Interviewer: The starting design is a 72-residue minibinder against a BspA family leucine-rich repeat protein from Entamoeba dispar.

The target sequence, possibly a single domain, is: MTSITISSPITEIGQFCFYDCSSLTSINIPTSVSKIGIACFRGCLSLTSINIPPSISKIEGGCFSGCSSLKSINIPSSITKLGNGCFYGCTSLTSINIPSSITSFGKSCFYECGCEEEIKRNERIPIDCFK

The binder starts as: MKSLDEKIEEEAKFFKALSREEFIAFVVFLIKRYKLTLDDIREAVASRADDEKTKKELVKEILEKYEAIASN

Structure prediction before any mutation:
Amino acid sequence: MTSITISSPITEIGQFCFYDCSSLTSINIPTSVSKIGIACFRGCLSLTSINIPPSISKIEGGCFSGCSSLKSINIPSSITKLGNGCFYGCTSLTSINIPSSITSFGKSCFYECGCEEEIKRNERIPIDCFK
Amino acid sequence: MKSLDEKIEEEAKFFKALSREEFIAFVVFLIKRYKLTLDDIREAVASRADDEKTKKELVKEILEKYEAIASN
């Protein structure tokens, strides 16, 4: 079980930074962060929740892929783009808000999400998000 | 705990979801992290592309980008 608090006012968390950190259960990301890189939390199997900083505009490709314990996530209205596969395999995700600000949805971004059937009811969301 | 083969199989479906640039970046990262062999790289590329020309181009670009990083 690992919990991480980033107390310094960094502006970016790099690509793959927490890749396969399978014991990470929680992380506090400072509001100064304006970019979280590709596949940053891919394979964080034990991550149950995470707060997306309000300054970012895109969830990068693969960012939360394989976060199979992630139960919910609040997507801030600053987000306009969901990257390819960004919630791929979030099998425990029972709810997700999808702000109207999101105009670009990556391929497979909701593939194997727990709330997949609920998300499909939103006609704005391309079928390719679920394949 | 996981073997290298199991790791590549785990990533195979996900590789198809990525853009060309994202996929190349990810495989380069995996080479560094897991010391992938050429056969591993070819297997990863095969999970994403069907034709031999595209496969060869992807392998070449992956190796070129990996070598560029390794020389730093």
């Amino acid at each position: 079980m690992t919990s991480i608090t980033i107390s310094s006012p960094i502006t970016e968390i790099g690509q793959f930074c927490f890749y396969d950190c399978s014991s990470l259960t929680s992380i506090n990301i400072p509001t100064s962060v304006s970019k979280i890189g590709i596949a940053c939390f891919r394979g964080c199997l034990s991550l149950t929740s995470i707060n997306i900083p309000p300054s970012i505009s895109k969830i990068e490709g693969g960012c939360f892929s394989g976060c199979s314990s992630l139960k919910s996530i609040n997507i801030p209205s600053s987000i306009t783009k969901l990257g390819n596969g960004c919630f791929y395999g979030c099998t425990s995700l029972t709810s997700i808000n999808i702000p109207s600000s999101i105009t670009s949805f990556g391929k497979s971004c909701f593939y194997e999400c727990g709330c997949e059937e609920e998300i499909k009811r939103n006609e704005r969301i391309p079928i390719d998000c679920f394949k | 705990m996981k073997s290298l083969d199991e790791k590549i199989e785990e990533e195979a479906k996900f590789f198809k979801a990525l853009s060309r640039e994202e996929f190349i970046a990810f495989v380069v990262f995996l080479i560094k992290r897991y010391k992938l062999t050429l056969d591993d790289i070819r297997e990863a590329v095969a999970s994403r592309a069907d034709d031999e020309k595209t496969k060869k181009e992807l392998v070449k670009e992956i190796l070129e980008k990996y070598e560029a990083i390794a020389s730093n």

How does it sit?

Designer: Its first two helices lie across the target's loops. On helix 1, Phe14 rests among target Arg42, Gly62, Ser65, Gly85 and Tyr88, while Lys7 and Glu11 form salt bridges with target Asp20 and Arg42. On helix 2, Phe26, Phe29, Leu30 and Tyr34 gather around target Tyr19, the phenylalanines also reaching Phe16. All structures and outcomes here are computed predictions, unconfirmed by experiment.

Interviewer: What does the first step, binder Ala17 to Asp, do?

Designer: It is predicted to be damaging, so alanine stays. Ala17, on helix 1, grazes target Asn84, Lys107 and Ser108. With aspartate the binder has no reliable placement, despite the nearby positive charge.

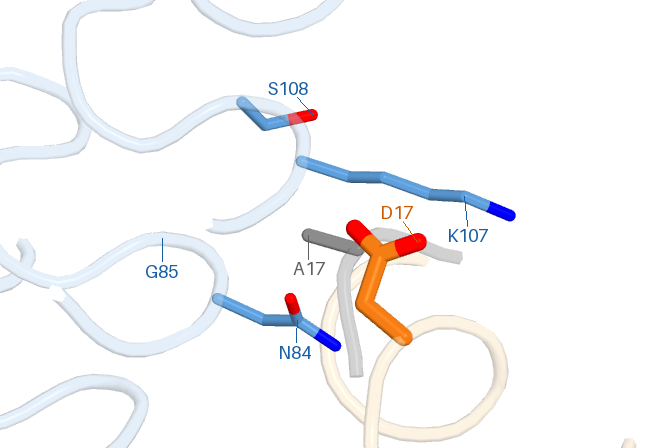
Ala17 to Asp, with the old side chain gray, the new one orange, and target Asn84, Lys107 and Ser108 blue. Dashes in these pictures mark polar contacts in a single prediction; the discussion ignores those that don't recur across predictions.

Interviewer: And Lys13 to His, on the same helix?

Designer: That scores above the start and becomes the parent sequence, on which further substitutions are made. Histidine lies against target Tyr88 and Tyr111, as lysine does, and adds a hydrogen bond to Tyr88. A compact polar ring probably suits these tyrosines. Elsewhere, binder Phe26 gains contact with target Ala39, while Lys7 and Glu11 lose target Tyr19.

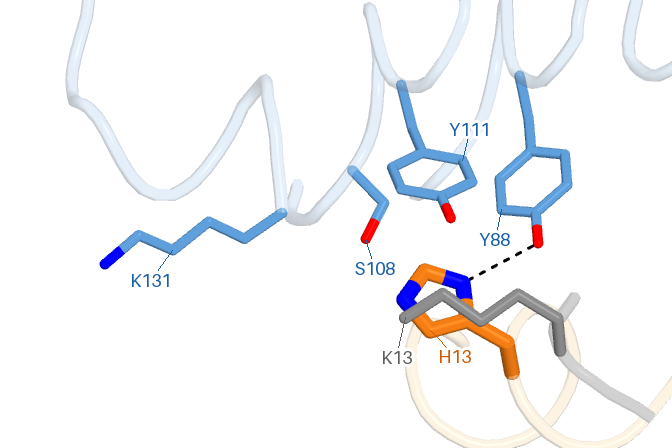
Lys13 to His, beside target Tyr88 and Tyr111.

Interviewer: What about Ala17 to Tyr, Glu22 to Pro and Phe26 to His together?

Designer: They score far below the parent sequence and are dropped. In the parent, Ala17 touches target Lys107, Glu22 hydrogen-bonds to Asn84, and Phe26 meets Phe16, Tyr19, Ala39 and Arg42. The variant cannot be placed with confidence. Proline cannot supply that hydrogen bond and histidine is more polar than phenylalanine, but no single culprit emerges.

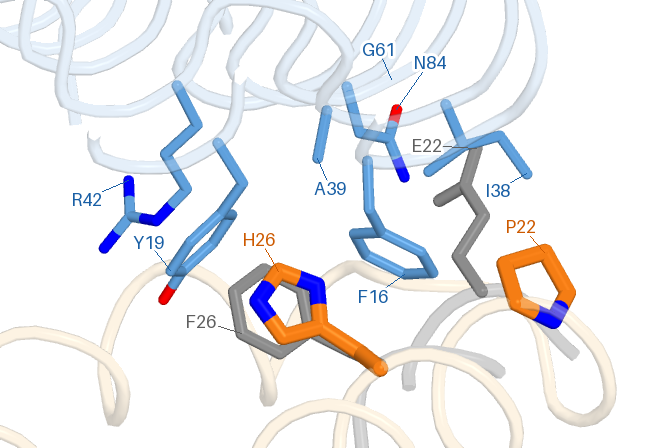
Phe26 to His and Glu22 to Pro, with target Phe16, Tyr19, Arg42 and Asn84.

Interviewer: Suppose Phe26 to His comes with Glu11 to Asp and Leu18 to Trp?

Designer: This is predicted to be severely damaging, and none is kept. Aspartate shortens the side chain that pairs with target Arg42, and tryptophan enlarges a loop residue that only brushes target Asn84. Again the binding geometry is uncertain. Both sets share His26, which makes it suspect without isolating it.

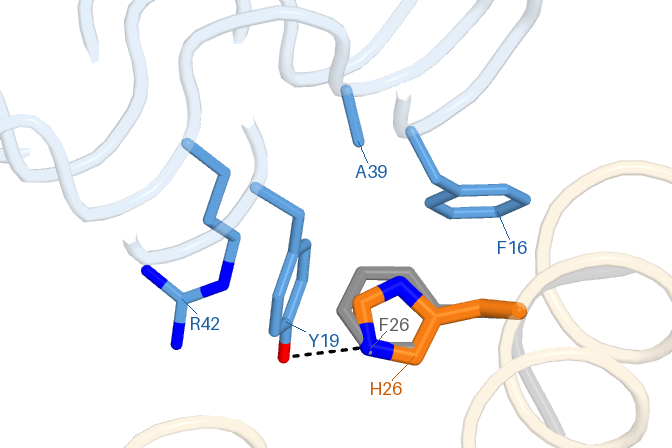
Phe26 to His, among target Phe16, Tyr19, Ala39 and Arg42.

Interviewer: How does Ala17 to Lys fare alone?

Designer: It scores far below the parent sequence and is discarded. Alanine sits against target Lys107, and with lysine no dependable complex emerges. Charge repulsion could contribute, but aspartate also loses, so limited room is the likelier shared cause.

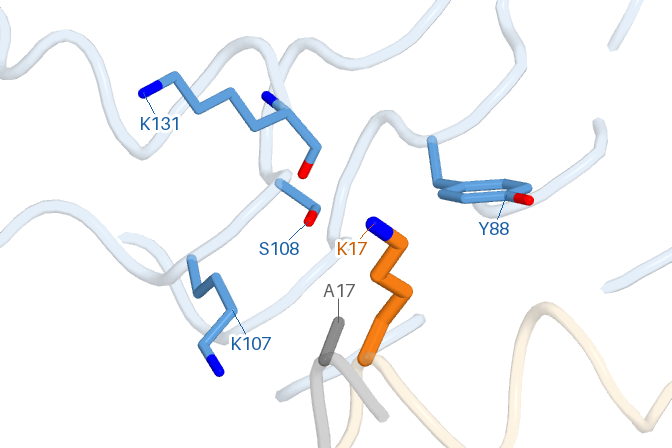
Ala17 to Lys, near target Tyr88, Lys107 and Ser108.

Interviewer: What happens with Glu11 to Asn and Phe26 to Leu?

Designer: The pair is predicted to be advantageous and carries forward. Asn11 replaces the salt bridge to target Arg42 with a hydrogen bond. Leu26 keeps target Phe16 and Tyr19 but gives up Ala39 and Arg42. Binder Ala25 now reaches Phe16, and binder Arg33 hydrogen-bonds to Tyr19's backbone. A smaller hydrophobic residue may let helix 2 settle better, though neither substitution can take sole credit.

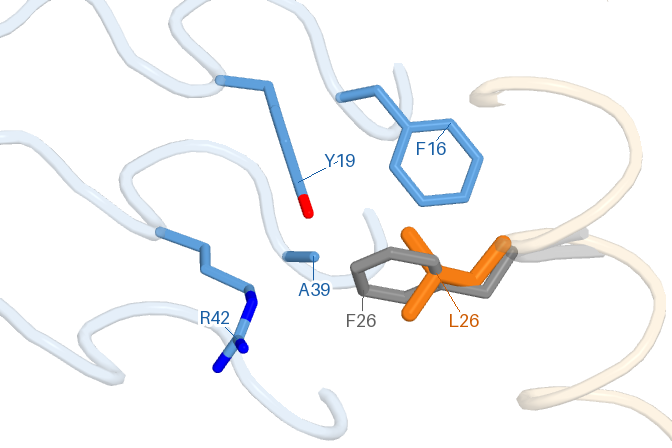
Phe26 to Leu, with target Phe16, Tyr19, Ala39 and Arg42.

Interviewer: And Glu22 to Thr with Tyr34 to Met, both on helix 2?

Designer: That step scores below the parent sequence, which stands. Glu22's hydrogen bond to target Asn84 goes, as does Tyr34's to target Asp20. Thr22 only skims target Ile38 and Gly61, and Met34 finds no lasting partner. Binder Ala17 trades target Lys107 for a backbone hydrogen bond to Asn84, and Arg33 leans on target Tyr19, apparently without making up the loss.

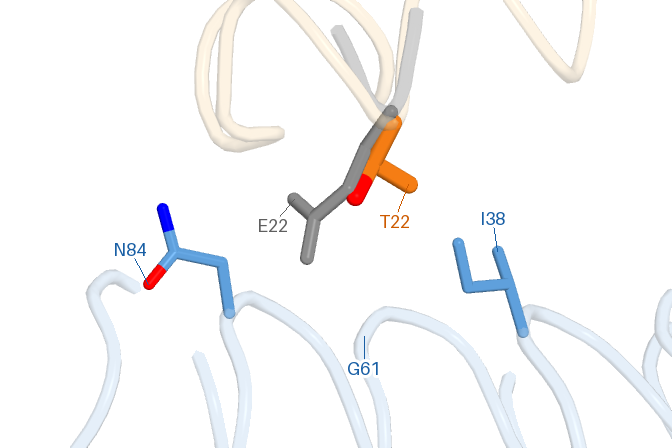
Glu22 to Thr, near target Ile38, Gly61 and Asn84.

Interviewer: What of Met1 to Gly, Lys16 to Arg and Ala44 to Met?

Designer: They score above the parent sequence, and all are kept. Position 16, on helix 1, just grazes target Lys107 either way, while position 1 at the terminus and 44 on helix 3 make no steady contact. The contacts do not explain the gain.

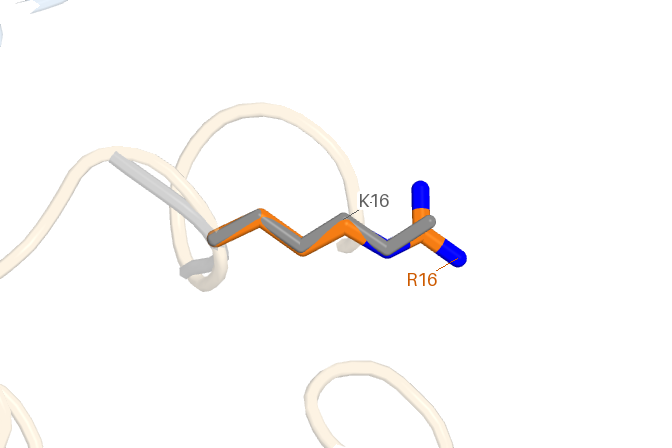
Lys16 to Arg, with no target residue close enough to draw.

Interviewer: How about His13 to Trp and Phe29 to Tyr?

Designer: These are predicted to be very damaging and are left behind. His13 hydrogen-bonds to target Tyr88 and touches Tyr111, while Phe29 rests on target Phe16 and Tyr19. The variant has no trustworthy arrangement, so tryptophan's bulk and tyrosine's added hydroxyl are only possible causes.

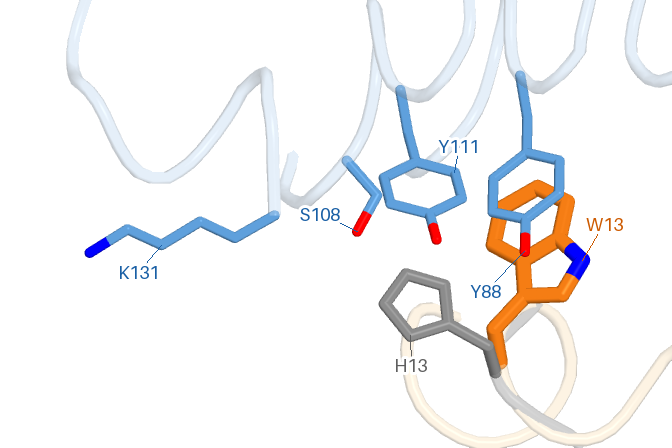
His13 to Trp, overlaid on the earlier design's pose beside target Tyr88 and Tyr111.

Interviewer: And Ala17 to Leu, Glu22 to Lys and Ala25 to Met?

Designer: The combination scores far below the parent sequence and is rejected. The original residues meet target Lys107, Asn84 and Phe16 respectively, but the new contacts cannot be read reliably. Crowding at 17 or the reversed charge at 22 may be responsible, and Met25 cannot be excluded.

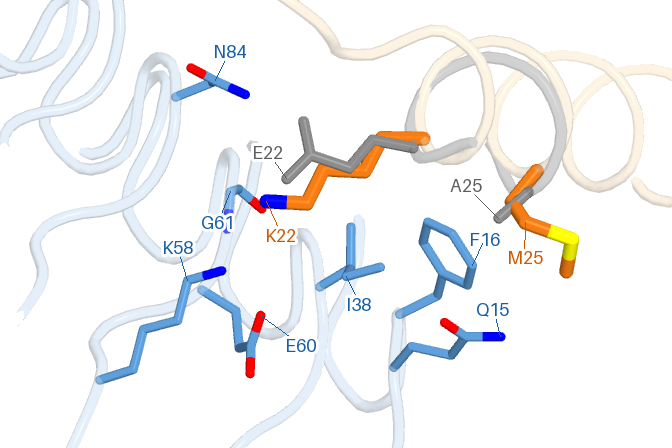
Glu22 to Lys and Ala25 to Met, overlaid on the earlier design's pose near target Phe16, Ile38 and Asn84.

Interviewer: What does Glu22 to Leu with Tyr34 to Trp give?

Designer: It is predicted to be strongly damaging, so neither stays. Leu22 nestles against target Ile38 and Gly61, and Trp34 hardly reaches target Tyr19. Binder Ala17 and Arg33 gain the same contacts as with Thr22 and Met34. Both steps remove the side-chain hydrogen bonds to target Asn84 and Asp20, suggesting that at least one matters more than the added packing.

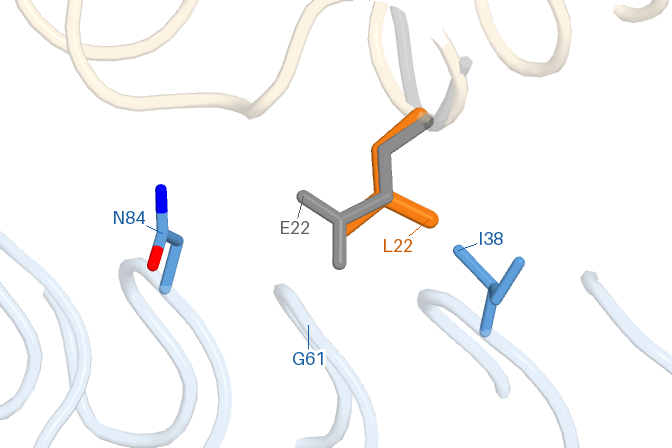
Glu22 to Leu, beside target Ile38, Gly61 and Asn84.

Interviewer: What about Ile31 to Val, Glu67 to Arg and Ser71 to Ala?

Designer: They are predicted to be tolerated, scoring about level, and are not adopted. Position 31 on helix 2 and the others on helix 4 have no stable target contact before or after.

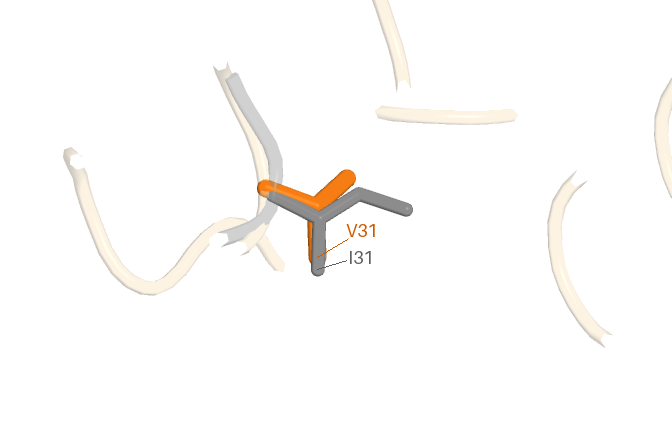
Ile31 to Val, with no target residue within drawing range.

Interviewer: And Glu64 to Lys?

Designer: The score is essentially unchanged, and the parent sequence remains. Neither side chain engages the target from this helix 4 site, which may be why reversing the charge matters little.

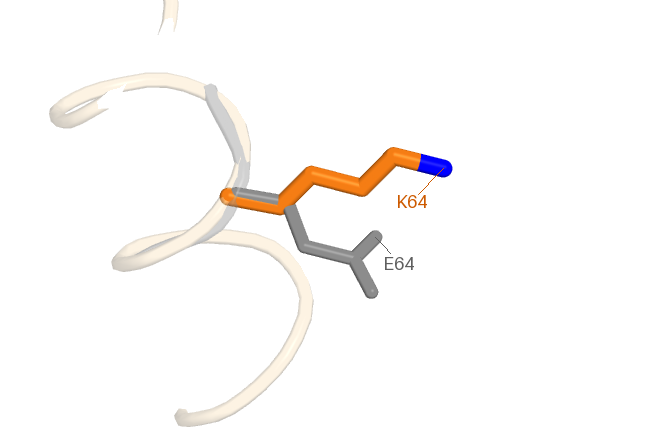
Glu64 to Lys, with no target residue near enough to show.

Interviewer: How do Val45 to Gly, Ser47 to Ala and Asn72 to Gln do?

Designer: Together they are predicted to be advantageous and join the parent sequence. Positions 45 and 47 lie on helix 3 and 72 ends the chain. None holds a target contact in either form, so the interface offers no explanation.

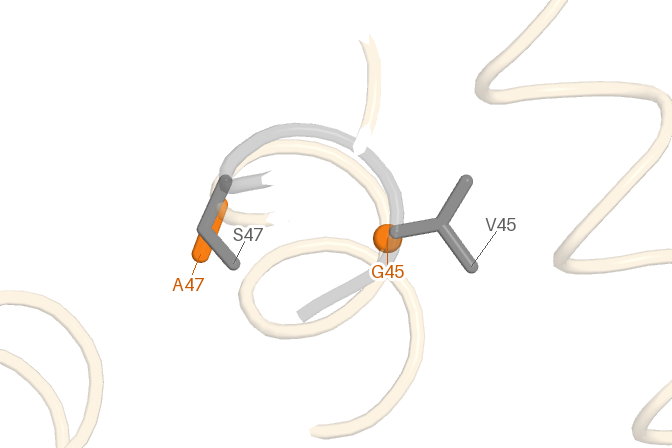
Val45 to Gly and Ser47 to Ala, with no target residue close enough to appear.

Interviewer: What about Ala25 to Lys?

Designer: It is predicted to be tolerated, with no real gain, so alanine stays. Both residues touch target Phe16 from helix 2, lysine perhaps using its hydrocarbon stem.

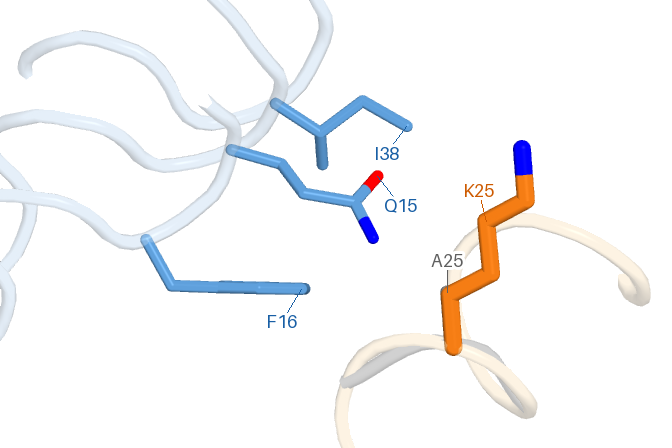
Ala25 to Lys, near target Gln15, Phe16 and Ile38.

Interviewer: And Ala17 to His?

Designer: It scores far below the parent sequence and is set aside. Where alanine lightly touches target Asn84, Lys107 and Ser108, histidine presses against the latter two, and binder Glu22 gains target Ile38. More contact is not necessarily better: the loss fits the idea that this spot needs a small residue.

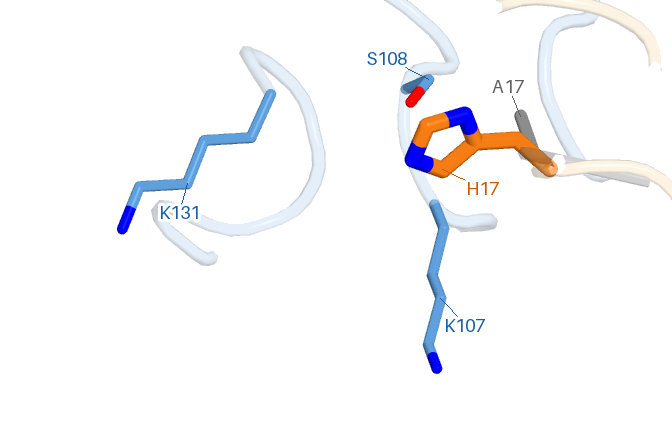
Ala17 to His, beside target Lys107, Ser108 and Lys131.

Interviewer: Which design is best overall?

Designer: The current parent sequence, which scores far above the start and has a confidently predicted interface. It carries Gly1, Asn11, His13, Arg16, Leu26, Met44, Gly45, Ala47 and Gln72.

Its sequence is: GKSLDEKIEENAHFFRALSREEFIALVVFLIKRYKLTLDDIREMGAARADDEKTKKELVKEILEKYEAIASQ

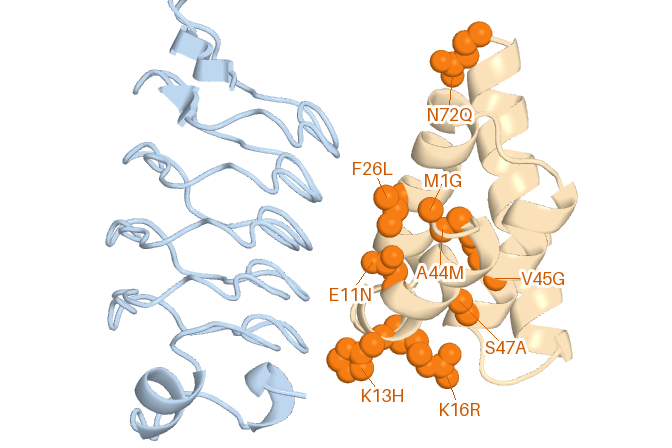
The whole final complex, with the target pale blue, the binder pale orange and side chains that differ from the start as orange spheres.

Interviewer: What does this target want from a binder?

Designer: The predictions favor hydrophobic side chains over target Phe16 and Tyr19, supplied by binder Leu26, Phe29 and Leu30, with alanine or lysine at 25. On helix 1, they favor histidine's polar ring at 13 against target Tyr88 and Tyr111, and a hydrogen-bonding partner at 11 for target Arg42, which need not be charged. Binder Phe14, never varied, spans Arg42 and Tyr88.

They also favor keeping the hydrogen bonds from binder Glu22, Arg33 and Tyr34 to target Asn84, the Tyr19 backbone and Asp20. The clearest thing to avoid is enlarging Ala17. On weaker evidence, from combined substitutions only, the predictions also disfavor histidine at 26, Trp13 with Tyr29, and replacing Glu22 and Tyr34 together.